The target is a STAS/SEC14 domain-containing protein from Gammaproteobacteria.

Target sequence: MNAEDMGQPILVEGWPLVKVCFVGPANEGQVQSWLQQMDDLFLRRTRFGLLTKTDEDSDFSAAGRKAMGLWFKLRREQLSLWCVGVARIAPQADAVERLAGPKMQAAMPCPIYASVDEEQARAWLQDKLTDM

Starting binder sequence: MIKISVEKVYDSFEDVDVDKLISLLKDKIKEETGLDLNIKRYFLGYEENGQLILFGTDAYVTNGDDSNKRDVDIFLEYEKIGDKIKVELIAEIK

Predicted structure:
């Protein structure tokens, strides 16, 4: 059994469209490791987009949830400067309003979008990335 | 660092009332420390899998005249207890 494929609850790939998939249980160390990868994106000093998907099996420890929530507070300015938007792949159509509704939009440091269709989410981000 | 929290039990995630929890937290912080909690922004995020995360709180406390703001981290924890959910809202005052 390949250790690279087992026990990796948070998968990150791509640039400048960065896809983050939350696919399994994650302890605090695994969440912190992922947040460090996000911090490293700011060091590239290049605009990027975030495409996210959360699978049914994703589950952060309590300490991991605290860390993720507070990271958005700590990195709000960096996200506003470098992240062109967050596109969330919704599990079904009735989740779209919850994932990208007016309250979420008002709170986020960058535009947010949601769709059940990954290709629509990607196109939305690509449009943001080409904005002059 | 000062840690103050409030908690309530809900029947489901859909019943969780963060605004009520914030109101209770403000009262408790005032009673225990004399400080006024101010929350500028936050959002409650959750996924279909039942995770509940309070993102990006922007909050501080003052001693009533706003001349000495102290940063505060606010976050949410929960525990499933049988068919119910115990939710705790926590302030860590720096």
């Amino acid at each position: 059994m390949n250790a690279e494929d087992m026990g990796q609850p948070i998968l990150v790939e791509g640039w400048p469209l960065v896809k983050v998939c939350f696919v399994g249980p994650a302890n605090e160390g695994q969440v912190q490791s992922w947040l460090q990868q996000m911090d490293d994106l700011f060091l590239r000093r290049t605009r990027f987009g975030l495409l996210t998907k959360t699978d049914e099996d994703s589950d952060f420890s309590a300490a991991g949830r605290k860390a993720m929530g507070l990271w958005f507070k700590l990195r709000r300015e960096q996200l506003s400067l470098w992240c062109v938007g967050v596109a969330r792949i919704a599990p079904q159509a009735d989740a779209v309003e919850r994932l990208a509704g007016p309250k979420m939009q008002a709170a986020m440091p960058c535009p947010i979008y949601a769709s059940v269709d990954e290709e629509q989410a990607r196109a939305w981000l690509q449009d943001k990335l080409t904005d002059m | 660092m000062i840690k103050i929290s409030v908690e309530k039990v809900y029947d489901s995630f859909e019943d969780v009332d963060v605004d009520k929890l914030i109101s209770l937290l403000k009262d408790k912080i005032k009673e225990e420390t004399g400080l006024d909690l101010n929350i500028k922004r936050y959002f409650l995020g959750y996924e279909e899998n039942g995770q509940l995360i309070l993102f990006g709180t922007d909050a501080y406390v003052t001693n009533g005249d706003d001349s000495n703001k102290r940063d505060v981290d606010i976050f949410l924890e929960y525990e499933k207890i049988g068919d119910k959910i115990k939710v705790e809202l926590i302030a860590e005052i720096k």

Every structure and binding effect described here is computed, not measured.

## Mutant 1

Q: What's the verdict on p.Asp73Asn in the starting binder?

A: Unfavourable, with far weaker predicted binding. The binder's Asp73, on strand 6, rests against target Leu70 and forms a salt bridge with target Lys73. Asparagine is similar in size but uncharged, and the mutant has no reliable bound model. The charge probably matters here, and the starting binder remains the best design so far.

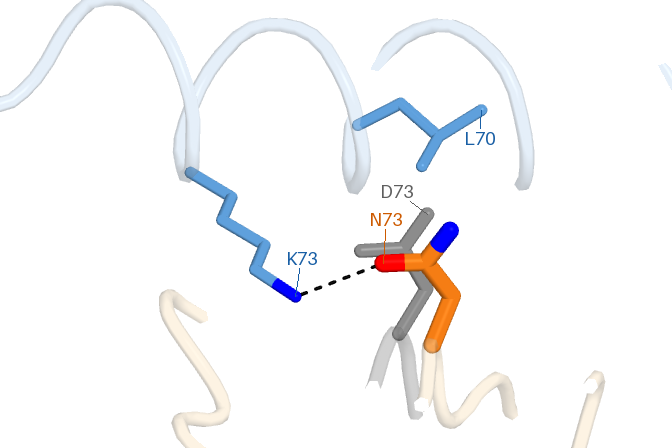
The p.Asp73Asn site, with the old side chain in gray, the new one in orange, and target Leu70 and Lys73 in blue. Each close-up shows one of several predicted models, with close polar atoms joined by dashes; the text follows the consensus of the predictions, so the two can differ.

## Mutant 2

Q: Does p.Asn49Gln weaken binding?

A: No, predicted binding looks unaffected. The longer amide in this binder loop still touches target Glu56 but loses the hydrogen bond to the backbone of target Ser58. That bond seems dispensable, though the replacement is not kept.

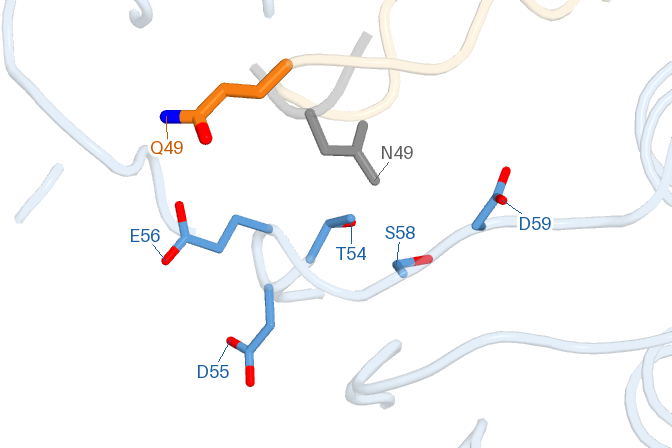
The p.Asn49Gln site beside target Glu56, Ser58 and their neighbours.

## Mutant 3

Q: Could p.Asp73Pro cost the binder some of its grip on the target?

A: Yes, the predicted grip loosens greatly, so the aspartate stays. No dependable complex emerges. Proline cannot form the salt bridge to target Lys73, a limitation it shares with asparagine, and its ring may also distort the binder's strand.

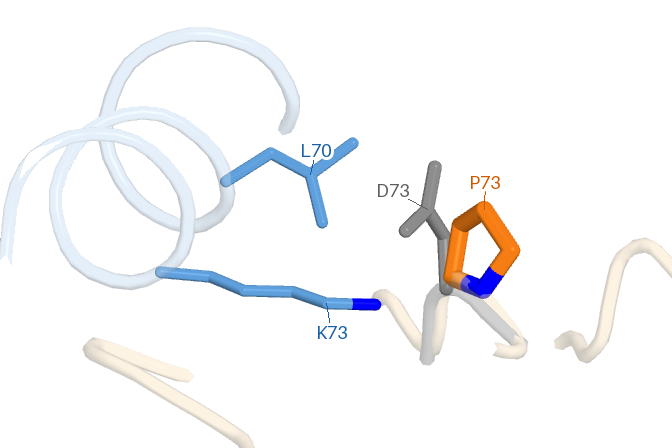
The p.Asp73Pro mutant overlaid on the earlier pose, with target Leu70 and Lys73.

## Mutant 4

Q: Is the p.Leu52Val mutant predicted to bind the target more strongly?

A: No, it is predicted to bind far more weakly and is dropped. Binder Leu52, on strand 4, only grazes target Arg65, yet the mutant cannot be placed with confidence. The contacts do not explain this; perhaps leucine supports the binder's own fold.

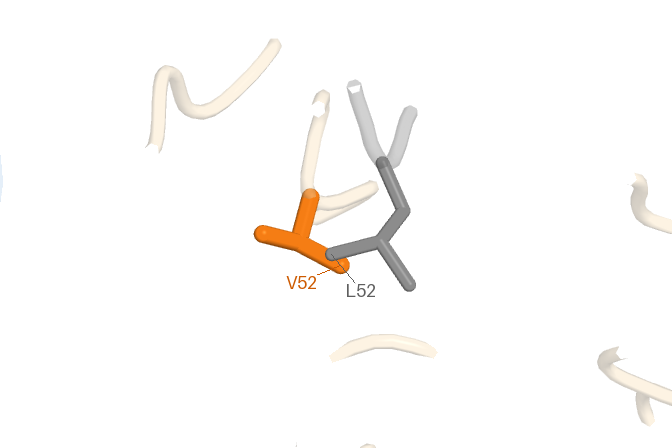
The p.Leu52Val site, with no target residue near enough to draw.

## Mutant 5

Q: Is p.Ile53Val a help, a hindrance, or neither for binding?

A: A hindrance, by prediction, so isoleucine stays. Both side chains reach from binder strand 4 to target Arg65 and Met68. The partners are unchanged, but valine is one carbon smaller and may fill the space less snugly.

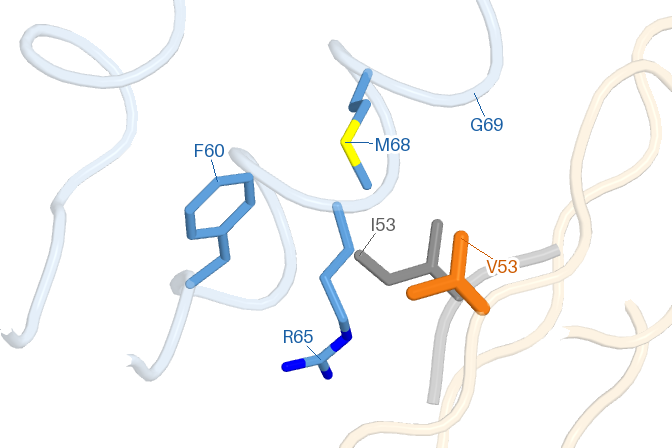
The p.Ile53Val site with target Phe60, Arg65, Met68 and Gly69.

## Mutant 6

Q: What's the verdict on combining p.Phe43Glu, p.Glu47Val and p.Ile53Leu?

A: Unfavourable, with weaker predicted binding, and none is kept. On binder strand 3, Phe43 lies against target Met104, Ala107 and Met108, a nonpolar patch that charged glutamate fails to engage. Binder Val47 loses the salt bridge to target Arg88, while Leu53 keeps isoleucine's partners.

The binder's Tyr46 and Glu48 also lose their bonds to target Arg98, although some new packing appears elsewhere. No single replacement can be blamed.

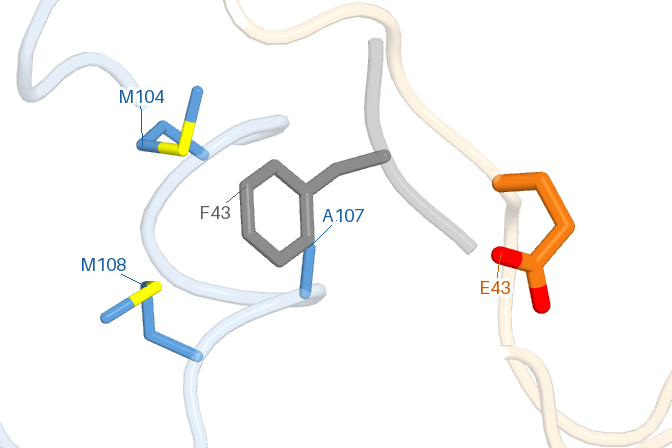
The p.Phe43Glu site with target Met104, Ala107 and Met108.

## Mutant 7

Q: Does p.Glu47Asp weaken binding?

A: Yes, severely in the prediction, so binder Glu47 stays. It forms a salt bridge with target Arg88, whereas the aspartate mutant has no convincing bound arrangement. The charge is the same, which suggests that glutamate's extra reach matters.

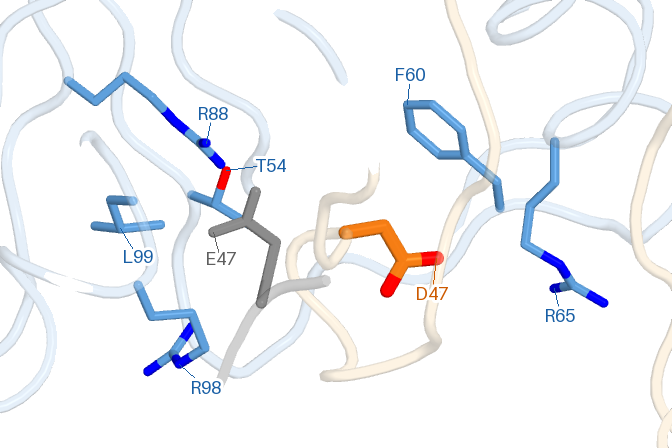
The p.Glu47Asp mutant overlaid on the earlier pose, with target residues including Thr54, Arg88 and Arg98.

## Mutant 8

Q: Could p.Tyr46Arg cost the binder some of its grip?

A: No, the predicted grip tightens, and this becomes the best design so far. This strand 3 position keeps its backbone hydrogen bond to target Arg98 but no longer packs against that residue. Binder Gln51 also loses a hydrogen bond to target Ser58. These contacts leave the gain unexplained.

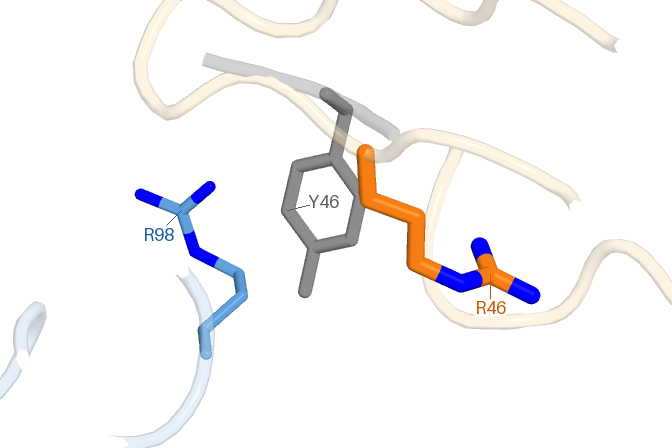
The p.Tyr46Arg site beside target Arg98.

## Mutant 9

Q: Is a mutant with p.Phe55Ala, p.Asp71Lys and p.Glu92Thr predicted to bind more strongly?

A: No, its predicted binding is far weaker, and it is discarded. Beforehand, binder Phe55 touches target Gly69, Phe72 and Met104, while binder Asp71 and Glu92 pair with target Lys73 and Lys66, respectively. Afterwards, no reliable complex is found. Losing the ring, losing the acids or placing lysine near lysine could each contribute.

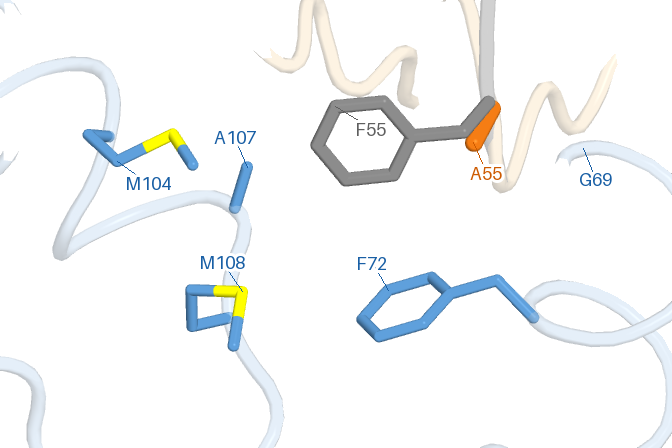
The p.Phe55Ala site with target residues including Gly69, Phe72 and Met104.

## Mutant 10

Q: Would you call p.Phe43Met a help, a hindrance, or neither?

A: A major hindrance to predicted binding, so it is not kept. Binder Phe43 sits against target Ala107 in the best design so far, but the mutant's placement is uncertain. Methionine is also nonpolar, so this site may need the shape of a broad, rigid ring as well.

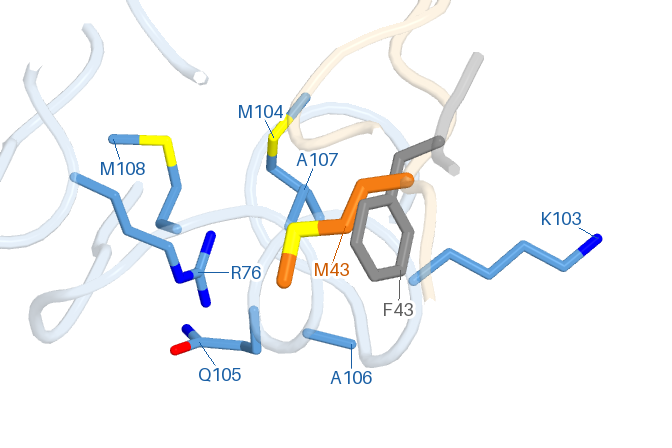
The p.Phe43Met mutant overlaid on the earlier pose, with target Arg76 and Lys103 through Met108.

## Mutant 11

Q: What's the verdict on p.Glu92Asp?

A: Unfavourable, with weaker computed binding, so glutamate stays. Binder Glu92, on strand 7, forms a salt bridge with target Lys66, while aspartate makes no lasting contact, presumably because it is too short. A new hydrogen bond from binder Tyr78 to target Arg65 apparently fails to compensate.

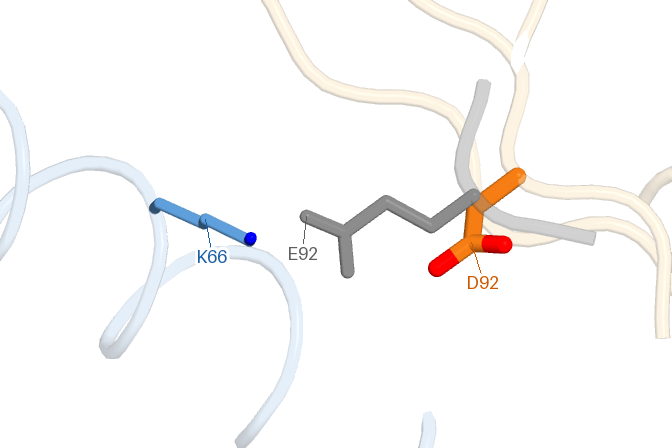
The p.Glu92Asp site beside target Lys66.

## Mutant 12

Q: Does p.Arg41Tyr weaken binding?

A: No, it strengthens predicted binding and joins p.Tyr46Arg in the best design so far. Arg41, in a binder loop, lies against target Arg76, bringing positive charges together. Neutral tyrosine keeps the packing, so relief of that repulsion is the likely benefit.

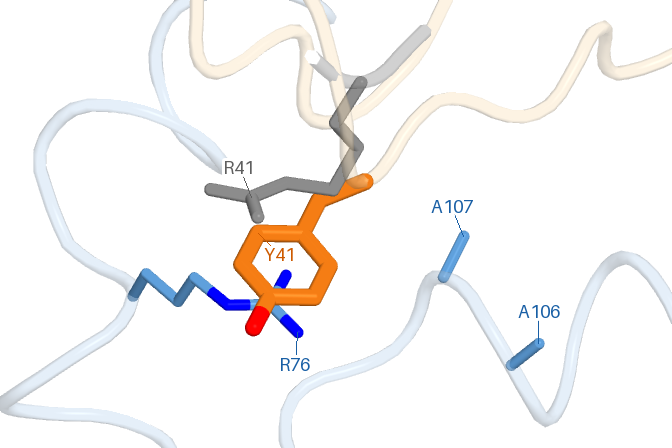
The p.Arg41Tyr site with target Arg76, Ala106 and Ala107.

## Mutant 13

Q: Could p.Phe43Leu, p.Ile53Leu and p.Tyr78Phe together cost the binder some grip?

A: Yes, the modelled grip loosens sharply, and all are dropped. Binder position 43 shifts from target Lys103 and Met104 to Met104, Ala107 and Met108. Binder positions 53 and 78 still touch target Arg65. Elsewhere, binder Arg46 gains packing against target Arg98, and binder Gln51 loses its hydrogen bond to the backbone of target Phe60. These modest shifts neither explain so large a loss nor single out a replacement.

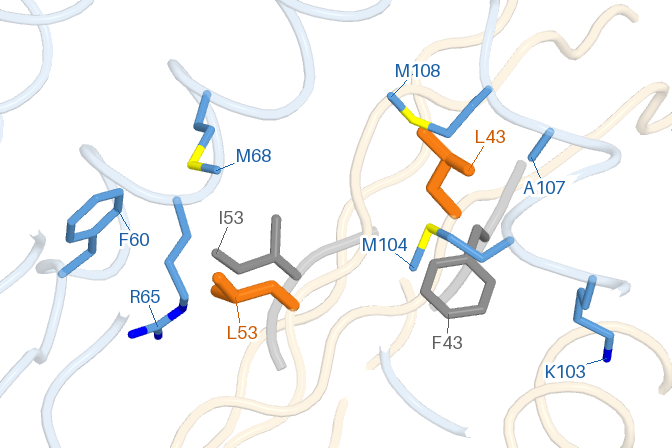
The p.Phe43Leu and p.Ile53Leu sites with target residues including Phe60, Arg65, Met104 and Met108.

## Mutant 14

Q: Is a mutant with p.Thr57Ser, p.Phe75Leu and p.Tyr78Ile predicted to bind more strongly?

A: No, it is expected to bind much more weakly and is set aside. On binder strand 6, Phe75 and Tyr78 lean on target Lys66 and Arg65, respectively, while binder Thr57 only brushes target Lys73. The mutant yields no trustworthy complex. Aromatic rings may suit those long target side chains, but the effects cannot be separated.

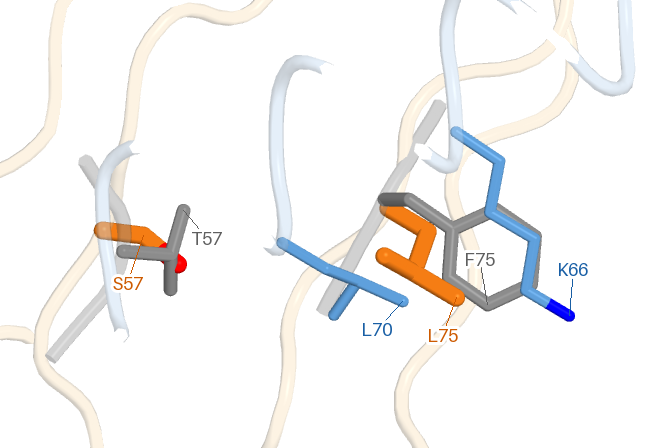
The p.Phe75Leu and p.Thr57Ser sites with target Lys66 and Leu70.

## Mutant 15

Q: Taken together, are p.Gln51Met, p.Val72Ala and p.Asp73Glu a help, a hindrance, or neither?

A: A large predicted hindrance, so none is kept. Binder Met51 touches target Asp59 and Phe60 but lacks glutamine's hydrogen bond to the latter's backbone. Binder Ala72 keeps its backbone bond to target Lys73, whereas binder Glu73 loses the salt bridge to that lysine while still touching target Leu70. Binder Arg46 also loses its backbone bond to target Arg98. The polar losses may add up.

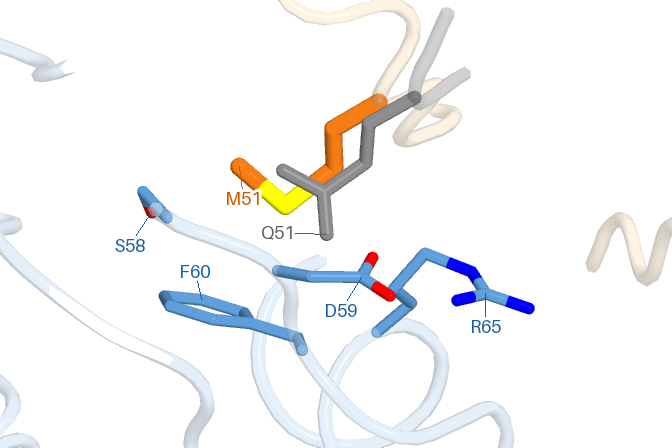
The p.Gln51Met site with target Ser58, Asp59, Phe60 and Arg65.

## Mutant 16

Q: What's the verdict on p.Glu47Lys with p.Phe55Tyr and p.Glu92Phe?

A: Very unfavourable for predicted binding, and the set is rejected. It removes the acids that pair with target Arg88 and Lys66, and adds a hydroxyl to the ring that meets target Met68 and Phe72. No credible bound structure results. The lost salt bridges are plausible causes, given the single replacements at binder positions 47 and 92, but tyrosine's share is unknown.

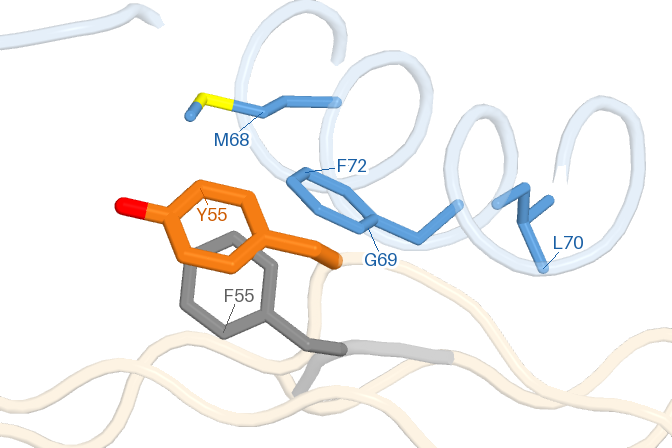
The p.Phe55Tyr site overlaid on the earlier pose, with target Met68, Gly69, Leu70 and Phe72.

## Mutant 17

Q: Does combining p.Gly45Met, p.Phe55Val and p.Gly56Asp weaken binding?

A: No, predicted binding strengthens, and all three enter the best design so far. Binder Gly45 has no stable target contact, but methionine reaches from strand 3 to target Met68 and Phe72. On strand 4, the smaller binder Val55 keeps target Phe72 and gives up Met68, so it may be making room for the methionine. Binder Asp56 loses glycine's backbone hydrogen bond with target Gly69.

Binder Tyr41 moves from target Arg76 to Ala106 and Ala107, binder Phe43 gains target Ala107, and binder Asp73 loses its salt bridge. Better nonpolar packing may outweigh the lost bonds, but the credit belongs to the set.

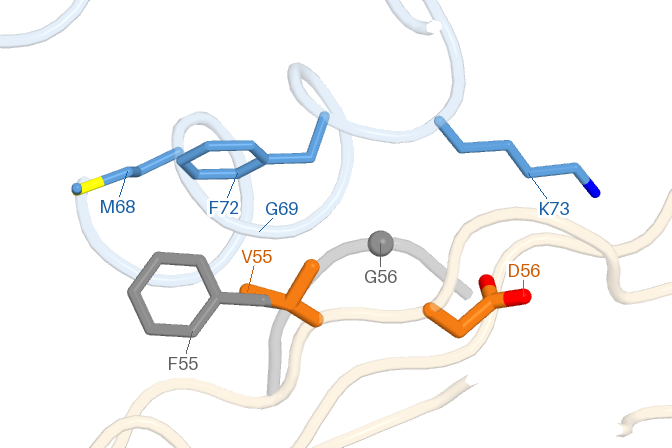
The p.Phe55Val and p.Gly56Asp sites with target Met68, Gly69, Phe72 and Lys73.

## Mutant 18

Q: Could p.Phe43His cost the binder some of its grip?

A: Yes, the predicted grip loosens greatly, so phenylalanine stays. Histidine still meets target Lys103, Met104 and Ala107 but loses Met108. Although binder Met45 gains target Met104, binder Tyr41 leaves target Ala106 and Ala107, and binder Asp19 loses its salt bridge to target Lys103. A smaller, more polar ring probably suits this greasy patch poorly.

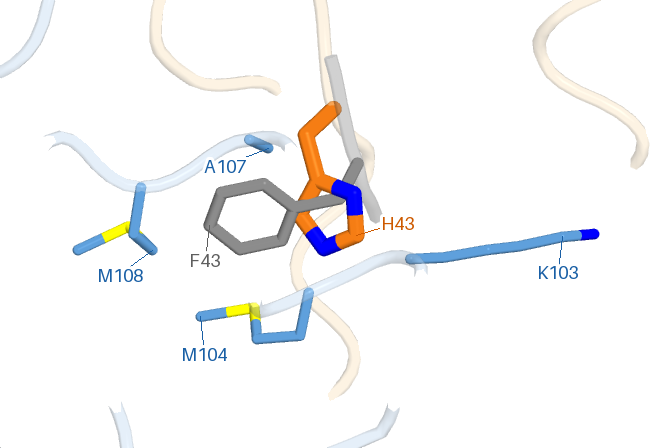
The p.Phe43His site with target Lys103, Met104, Ala107 and Met108.

## Mutant 19

Q: Is the p.Phe75Tyr mutant predicted to bind more strongly?

A: No, its predicted binding is comparable, and it is not adopted. Either ring rests against target Lys66, and the added hydroxyl finds no new partner.

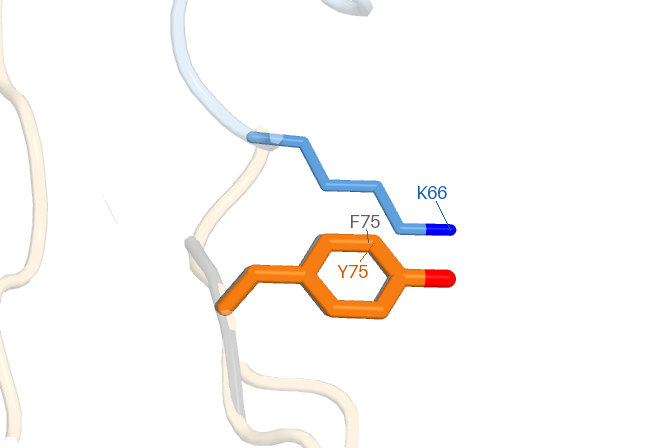
The p.Phe75Tyr site beside target Lys66.

## What the predictions favour

The best design overall is mutant 17, carrying p.Arg41Tyr, p.Gly45Met, p.Tyr46Arg, p.Phe55Val and p.Gly56Asp. It is predicted to bind far better than the starting binder, with a confidently modelled interface.

Final binder sequence: MIKISVEKVYDSFEDVDVDKLISLLKDKIKEETGLDLNIKYYFLMREENGQLILVDTDAYVTNGDDSNKRDVDIFLEYEKIGDKIKVELIAEIK

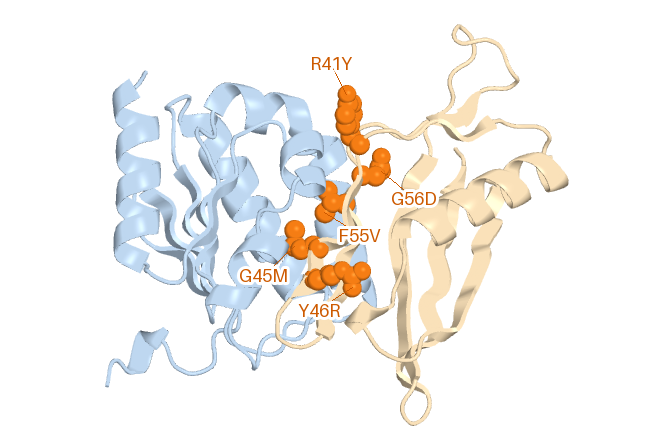
The whole final complex, with the target in pale blue, the binder in pale orange, and side chains that differ from the start as orange spheres.

The predictions favour nonpolar packing against the target's helices. Binder Phe43 covers the patch around target Met104, Ala107 and Met108, and binder Met45 and Val55, tested only together with Asp56, cover target Met68 and Phe72. Isoleucine outperforms valine at binder position 53, beside target Arg65, while binder position 75 accepts phenylalanine or tyrosine. The binder also fares better with neutral Tyr41 and, for unclear reasons, Arg46.

Around this packing, the predictions favour acids long enough to reach the target's positive charges, notably binder Glu47 for target Arg88 and binder Glu92 for target Lys66. Aspartate remains the best residue tried at binder position 73, although its salt bridge is absent from the final model. Binder Gln51, which hydrogen-bonds to the target's backbone, and Tyr78, which lies against target Arg65, seem worth retaining, though neither is tested alone.

In the binder, the predictions argue against shortening Glu47 or Glu92, trimming Leu52 or Ile53 to valine, replacing Asp73 with asparagine or proline, and trading Phe43 for a flexible or polar side chain.